User: The target is an archaeal holo-ACP synthase.

Target sequence: MKIKNKIGIGADIVRVNRFEIVKNDKKFLNKVFSKKEIEYCRNKANAAERFAAKFAGKEAVMKAFSAFNKKMNLSDVEIINKNKSPKVIIKNLKGFNINLSLSHERDYAVAFALITKE

Starting antibody Fv, numbered sequentially along each chain: VH: DVQLQESGPSLVKPSQTLSLTCSVTGDSISKDFWSWIRKFPGNRLEYMGYVYPYGLTSYNPSLKSRISITRDTSKNQYYLDLNSVTTEDTATYYCANLADNYWGQGTLVTVSA VL: DIVLTQSPATLSVTPGNSVSLSCRASQSVGNYLHWYQQKSHESPRLLIKYASTRESGIPSRFSGSGSGTDFTLSINSVETEDFGMYFCQQQFQVIATFGGGTKLEIK

Predicted complex (target, then binder):
Amino acid sequence: MKIKNKIGIGADIVRVNRFEIVKNDKKFLNKVFSKKEIEYCRNKANAAERFAAKFAGKEAVMKAFSAFNKKMNLSDVEIINKNKSPKVIIKNLKGFNINLSLSHERDYAVAFALITKE
Amino acid sequence: DVQLQESGPSLVKPSQTLSLTCSVTGDSISKDFWSWIRKFPGNRLEYMGYVYPYGLTSYNPSLKSRISITRDTSKNQYYLDLNSVTTEDTATYYCANLADNYWGQGTLVTVSA
Amino acid sequence: DIVLTQSPATLSVTPGNSVSLSCRASQSVGNYLHWYQQKSHESPRLLIKYASTRESGIPSRFSGSGSGTDFTLSINSVETEDFGMYFCQQQFQVIATFGGGTKLEIK
């Protein structure tokens, strides 16, 4: 990288059991997650873990963007899985490289986001 | 140590708004789901709804048009507003975090002319 | 709405004997069924979560079983401190529902 002026870092941890409550709440899911995200998480034995991981990912990305004074909603951040890797899509956003790592265990989901300007 | 404490009037007249406060100590309400539950005379329990950050709420359909659950993170408090009450709304009201199994002690609210 | 029907409404037992309390759901709730105890002037106390998992600090004489629509709370060798109300609660839907309760009383 020739220019290393600013890096946004965000991390989040989410308890999986919170998503045992909301995984069946269509209003909640539709306000937070895209259709693609819901289809990815739903109909799996570990649906709550998968939703928790994406939720943590959204929060981590939002926190990382605070370094650039950018405010966004959870629904503005879409996390899709491509080749088993999370890819972040944010509508109407240009000029940023967004790297996201997700991990989950039975009780917790963890997300780490690193954002740089292009 | 997490503690939840309900506060508000013990007597409300019919057609008025019932307003309760839950004060939370030992944990922050800035994350997580925070609920209201009530117990009627005769020991029937009813889940009323929850509030979550980002404007994410969910209410029991039987109460949808009358209920509002809000929060103030600077005071670490969340609130119940129940409009147009009748004597059928007489109950013990609890604030709760069901996922961590935290309950307030409950407050009896009587709706009577 | 998922209706939870508890039976019996009242159960009289001599301390030392064992009892079973029934909860039946109007549709399947998988294992998203919890059991609470509530004594007079107290908040509900969680006993069993997810049909069969005992909450921390709950005596081993309490156990839960069942899945889908039919659930049982068992109390082996009832103690005098166990008398009170027992409720089942489903969390399969976002808006939880509770059963009507079973009163456990001394015979």
């Amino acid at each position: 990288m020739k220019i290393k002026n600013k890096i946004g870092i965000g991390a989040d941890i989410v308890r999986v059991n919170r998503f045992e409550i909301v995984k069946n709440d269509k209003k909640f899911l539709n306000k937070v997650f895209s259709k693609k995200e819901i289809e990815y998480c739903r109909n799996k034995a570990n649906a709550a873990e998968r939703f928790a991981a994406k939720f943590a990912g959204k929060e981590a990305v939002m926190k990382a963007f605070s370094a650039f004074n950018k405010k966004m909603n959870l629904s503005d951040v879409e996390i899709i899985n491509k080749n088993k890797s999370p890819k972040v899509i944010i509508k109407n956003l240009k000029g940023f490289n967004i790297n996201l790592s997700l991990s989950h265990e039975r009780d917790y989901a963890v997300a780490f986001a690193l954002i740089t300007k292009e | 140590d997490v503690q939840l404490q309900e506060s508000g009037p013990s007597l409300v007249k019919p057609s008025q708004t019932l307003s309760l406060t839950c004060s939370v100590t030992g944990d922050s309400i800035s994350k997580d789901f925070w609920s209201w539950i009530r117990k009627f005379p005769g020991n029937r329990l009813e889940y009323m709804g929850y509030v979550y950050p980002y404007g994410l709420t969910s209410y029991n359909p039987s109460l949808k048009s009358r209920i509002s659950i809000t929060r103030d993170t600077s005071k670490n408090q969340y609130y119940l507003d129940l409009n147009s009450v009748t004597t059928e709304d007489t109950a013990t009201y609890y604030c709760a975090n069901l996922a961590d199994n935290y309950w307030g002690q409950g407050t009896l609210v009587t709706v009577s002319a | 709405d998922i209706v939870l029907t508890q039976s019996p409404a009242t159960l009289s037992v001599t301390p030392g004997n064992s009892v079973s309390l029934s909860c039946r759901a109007s549709q399947s709730v998988g294992n998203y069924l919890h059991w609470y105890q509530q004594k007079s002037h107290e908040s509900p106390r969680l006993l069993i979560k997810y049909a069969s998992t005992r909450e921390s600090g709950i005596p081993s004489r309490f156990s839960g079983s069942g899945s889908g629509t039919d659930f049982t709370l068992s109390i082996n060798s009832v103690e005098t401190e166990d008398f009170g109300m027992y409720f089942c609660q489903q969390q399969f839907q976002v808006i939880a529902t509770f059963g009507g309760g079973t009163k456990l009383e001394i015979k």

The structures and binding changes discussed here are computational predictions, unconfirmed by measurement.

What does heavy-chain L56S/A99Q with light-chain Y50N do?

Model: Predicted affinity decreases sharply. Heavy-chain L56 in CDR-H2 rests against target F28, K31 and V32, whereas serine only grazes K31. Heavy-chain Q99 touches target I21 instead of R18, and light-chain position 50 loses its faint contacts. Lost hydrophobic packing may contribute, though no replacement is isolated. The starting design remains the template.

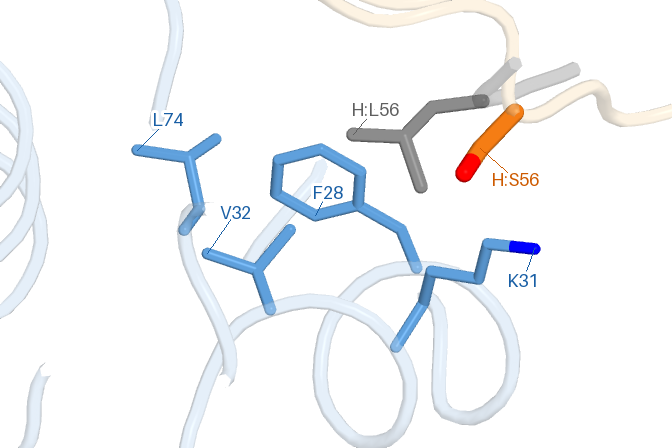
Heavy-chain L56S near target F28, K31, V32 and L74, with the old side chain gray, the new one orange and target residues blue. Here and below, any dashes link polar atoms that lie close in one sampled model; some don't hold up in repeat predictions, and the text doesn't count them.

User: What about heavy-chain K31D/D100T?

Model: This is predicted to impair binding severely, so the template stays. Heavy-chain K31 in CDR-H1 forms a salt bridge with target D12, while aspartate puts negative charge near D12 and E59. Threonine at CDR-H3 position 100 touches target R15 but gives up salt bridges to R15 and R18. Both replacements plausibly spoil the charge pairing.

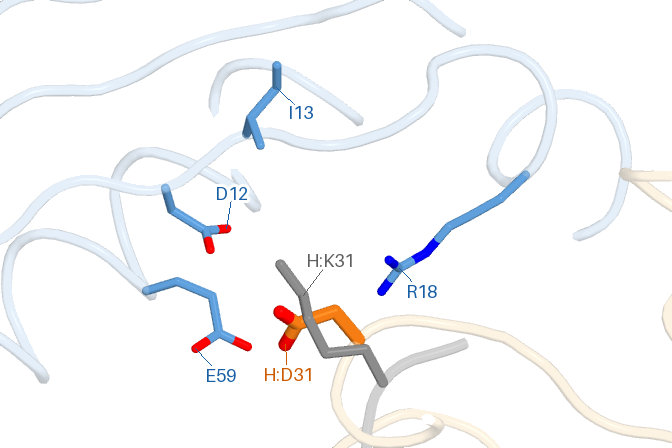
Heavy-chain K31D with target D12, I13, R18 and E59.

User: And heavy-chain Y52D/D100G?

Model: Predicted affinity decreases steeply, and the pair is dropped. The template's heavy-chain Y52 ring meets target F55, and D100 pairs with two target arginines. Aspartate and glycine offer neither that ring nor that pairing, but the variant cannot be placed reliably, so its contacts are unknown.

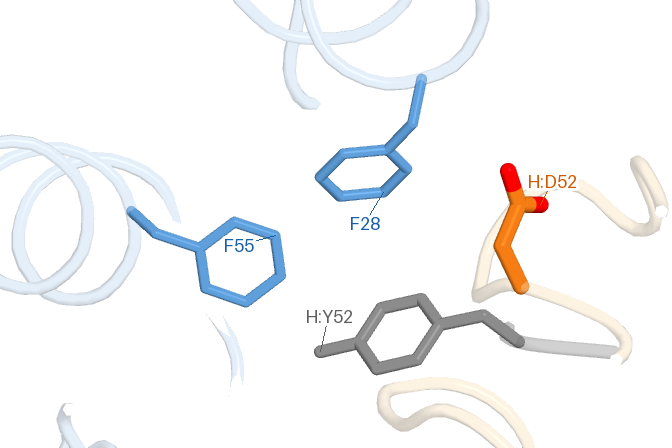
Heavy-chain Y52D beside target F28 and F55.

User: How does heavy-chain K31V/S58N fare?

Model: It is predicted to impair binding and is not kept. Valine loses the lysine's salt bridge to target D12 and hydrogen bond to the I13 backbone. Heavy-chain N58 adds only glancing contact with target D25 and K27, probably too little to compensate.

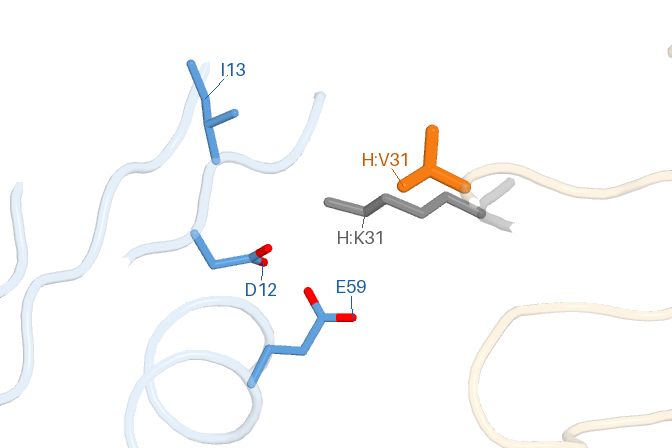
Heavy-chain K31V near target D12, I13 and E59.

User: What happens with heavy-chain A99Q and light-chain F92Y?

Model: Predicted affinity is essentially unchanged, as is the template. Glutamine retains the alanine's contact with target R18 and also reaches I21. Light-chain position 92 goes from brushing target N24 to lying against it, with a hydrogen bond from its backbone. These extra contacts bring no evident benefit.

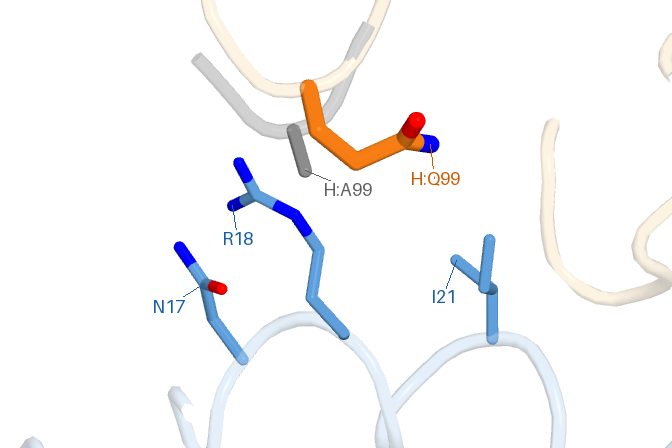
Heavy-chain A99Q with target N17, R18 and I21.

User: What about heavy-chain Y52F with light-chain Q91R/V94F?

Model: Predicted affinity increases, and this becomes the template. The pose shifts, and heavy-chain position 52, previously against target F55, now nestles among F19, V22, F28 and F55. A ring without a hydroxyl plausibly suits this hydrophobic pocket.

In CDR-L3, R91 keeps contact with target I21 and adds a hydrogen bond from its backbone to N24, while F94 covers I21 as well as D25. Heavy-chain F33 moves from target V22 and F28 to I21. The three replacements share the credit.

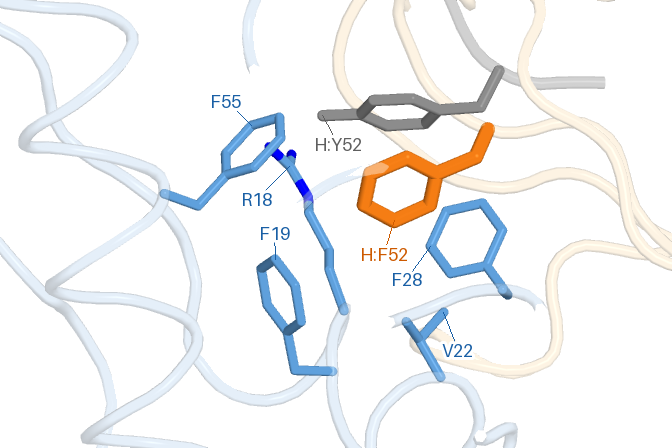
Heavy-chain Y52F among target R18, F19, V22, F28 and F55.

User: And heavy-chain F33L with light-chain A96V?

Model: The pair is predicted to improve binding and joins the template. Heavy-chain F33 in CDR-H1 leans on target R18 and I21, whereas leucine only skims R18 and V22. Light-chain V96 just reaches target I21, where alanine has no stable contact. The contacts do not explain the gain.

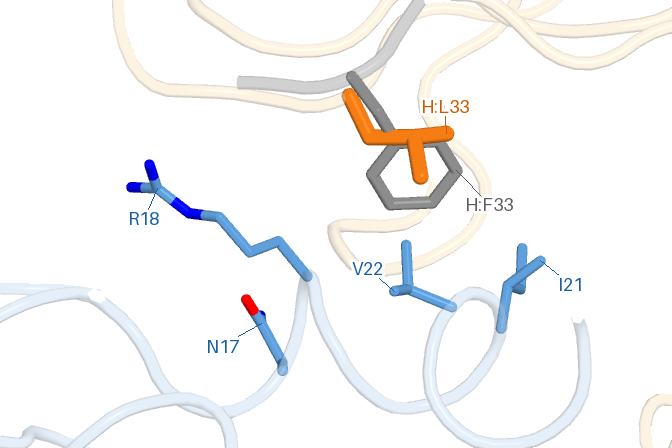
Heavy-chain F33L near target N17, R18, I21 and V22.

User: What does heavy-chain L56S do alongside light-chain Q93H?

Model: Predicted affinity decreases greatly, and neither is kept. Serine still touches target F28, as leucine does, but nearby heavy-chain contacts disappear: Y50 with target F28, F52 with V22, and T57 with K31. Light-chain H93 loses a faint contact with target N24. Leucine may help seat CDR-H2, although both L56S variants carry other replacements.

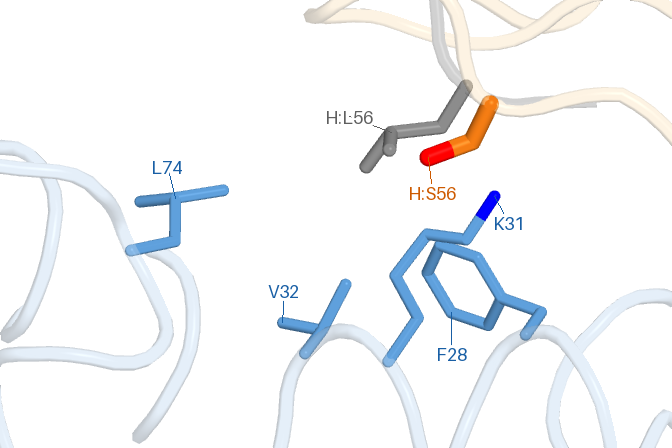
Heavy-chain L56S with target F28, K31, V32 and L74.

User: How about heavy-chain F52P with light-chain Y32P?

Model: A large decrease in predicted affinity leaves the template in place. Heavy-chain F52 fills the hydrophobic pocket, and light-chain Y32 in CDR-L1 hydrogen-bonds to target K23. Prolines remove both aromatic rings and may distort the loops, though no dependable pose emerges to show this.

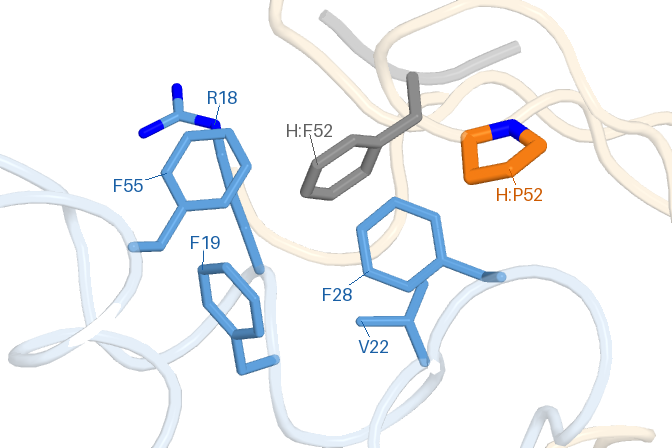
Heavy-chain F52P with target R18, F19, V22, F28 and F55.

User: And heavy-chain Y50Q/F52Y?

Model: These are predicted to impair binding badly and are discarded. Heavy-chain Y50 lies against target I21, V22 and F28 and hydrogen-bonds to D25. Glutamine lacks its broad ring, while Y52 returns a hydroxyl to the pocket. Either could matter, but the variant's placement is too uncertain to tell.

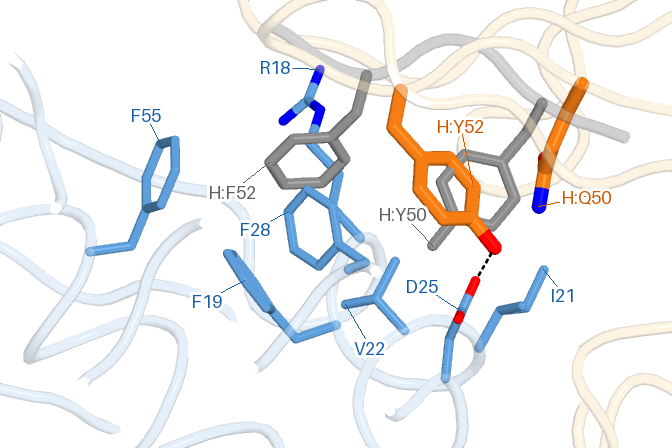
Heavy-chain Y50Q/F52Y with target R18, F19, I21, V22, D25, F28 and F55.

User: What comes of heavy-chain L33N/F52M?

Model: Predicted affinity decreases substantially, so the template holds. Asparagine trades leucine's light contacts for a hydrogen bond to the target R18 backbone. Methionine keeps the phenylalanine's pocket contacts except R18. With so much retained, the cause is unclear, though a flexible chain may fill the pocket less well than a ring.

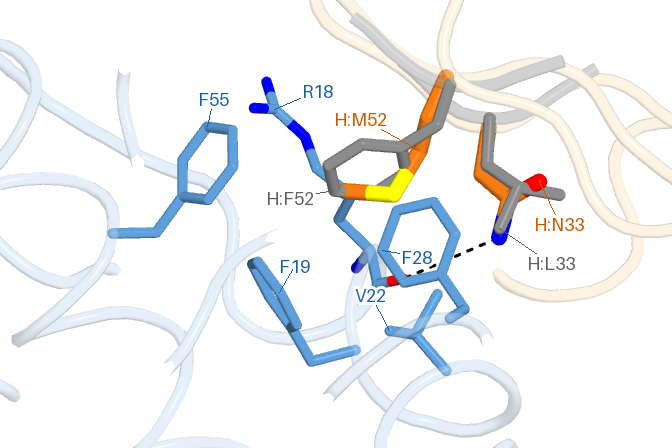
Heavy-chain L33N/F52M near target R18, F19, V22, F28 and F55.

User: What about heavy-chain D32Y/L33K with light-chain Y32H?

Model: The combination is predicted to impair binding strongly and is set aside. Heavy-chain Y32 forfeits the aspartate's salt bridge to target R18, while K33 presses against R18 and V22 more closely than leucine. Light-chain H32 loses the hydrogen bond to target K23. Removing negative charge and adding positive charge beside an arginine is probably unfavorable.

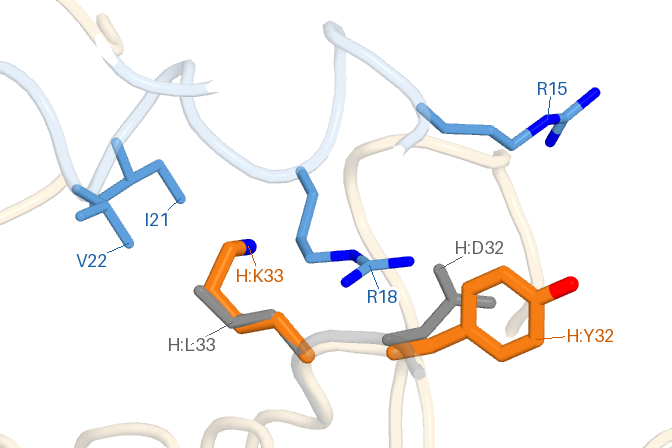
Heavy-chain D32Y/L33K with target R15, R18, I21 and V22.

User: And heavy-chain D27Y/L33R/Y54R?

Model: Predicted affinity decreases markedly, and the template stands. Heavy-chain Y27 and R33 both gain hydrogen bonds to target R18. Heavy-chain R54 turns the tyrosine's hydrogen bond with target E59 into a salt bridge and still touches M62 and L74, but loses F55. The lost aromatic contact, or positive charge near R18, may outweigh the new bonds.

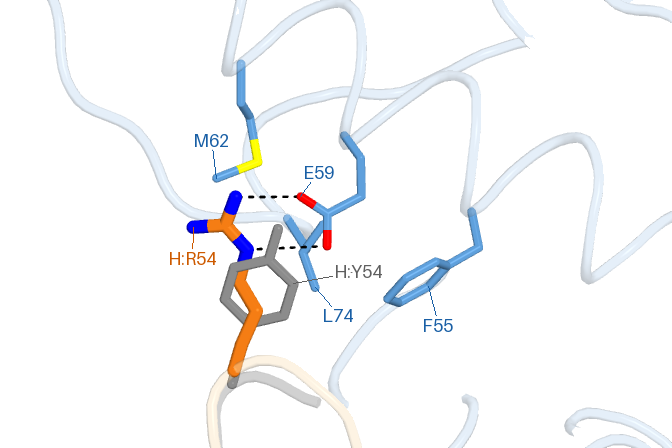
Heavy-chain Y54R with target F55, E59, M62 and L74.

User: How does heavy-chain S58D with light-chain F92G fare?

Model: It is predicted to improve binding, making it the new template. Heavy-chain S58 hydrogen-bonds to target D25 and touches F28, whereas aspartate forms a salt bridge with K27, despite sitting near the like-charged D25. Light-chain G92 loses the backbone hydrogen bond to target N24, and heavy-chain K31 loses its bridge to D12. The new charge pair may drive the gain, but glycine's share is unknown.

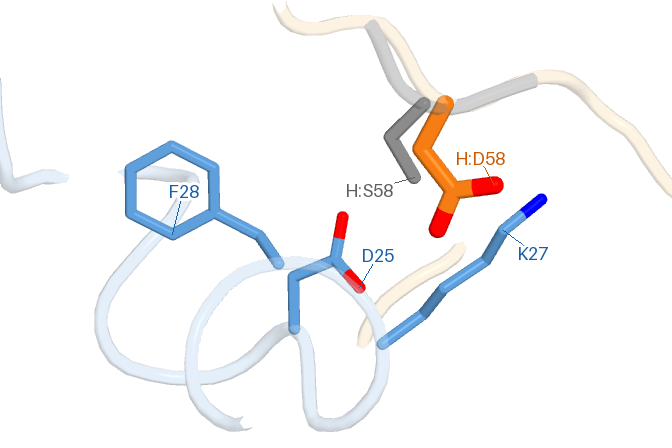
Heavy-chain S58D beside target D25, K27 and F28.

User: What about heavy-chain Y50K with light-chain F94I?

Model: Predicted affinity decreases considerably, and neither is carried forward. In the template, heavy-chain Y50 contacts target V22 and D25, and light-chain F94 covers I21 and D25. Losing both rings may undermine that surface, but the variant has no trustworthy pose.

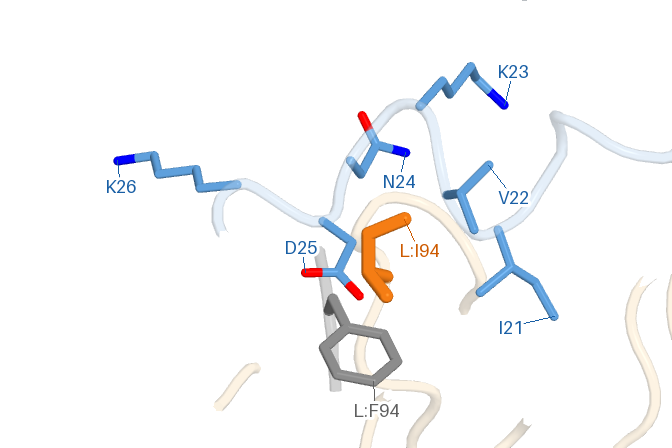
Light-chain F94I, laid onto the template's pose, with target I21, V22, K23, N24, D25 and K26.

User: Which design is best overall?

Model: The one from step 14, carrying heavy-chain F33L/Y52F/S58D and light-chain Q91R/F92G/V94F/A96V. Its predicted affinity is far above the start's, and its interface is modelled with confidence.

Final sequence: VH: DVQLQESGPSLVKPSQTLSLTCSVTGDSISKDLWSWIRKFPGNRLEYMGYVFPYGLTDYNPSLKSRISITRDTSKNQYYLDLNSVTTEDTATYYCANLADNYWGQGTLVTVSA VL: DIVLTQSPATLSVTPGNSVSLSCRASQSVGNYLHWYQQKSHESPRLLIKYASTRESGIPSRFSGSGSGTDFTLSINSVETEDFGMYFCQQRGQFIVTFGGGTKLEIK

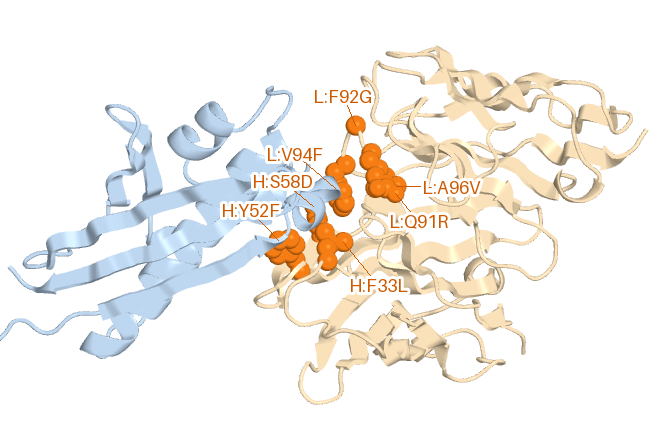
The final complex, with the target pale blue, the binder pale orange and side chains that differ from the start as orange spheres.

User: What does this target want from a binder?

Model: The predictions favor a hydrophobic core centered on CDR-H2: heavy-chain F52 among target F19, V22, F28 and F55, flanked by tyrosines at 50 and 54 and leucine at 56. Target I21 takes nonpolar cover from heavy-chain L33 and L98 and light-chain F94 and V96. Around this core, they favor heavy-chain aspartates, with D100 facing target R15, D58 facing K27, and D32 retained near R18.

They disfavor stripping away the aromatic rings at heavy-chain 50, 52 and 54, shrinking heavy-chain L56, replacing heavy-chain K31 with aspartate or valine, and putting polar or positive side chains at heavy-chain 33. Because every step combines replacements, these preferences are inferences.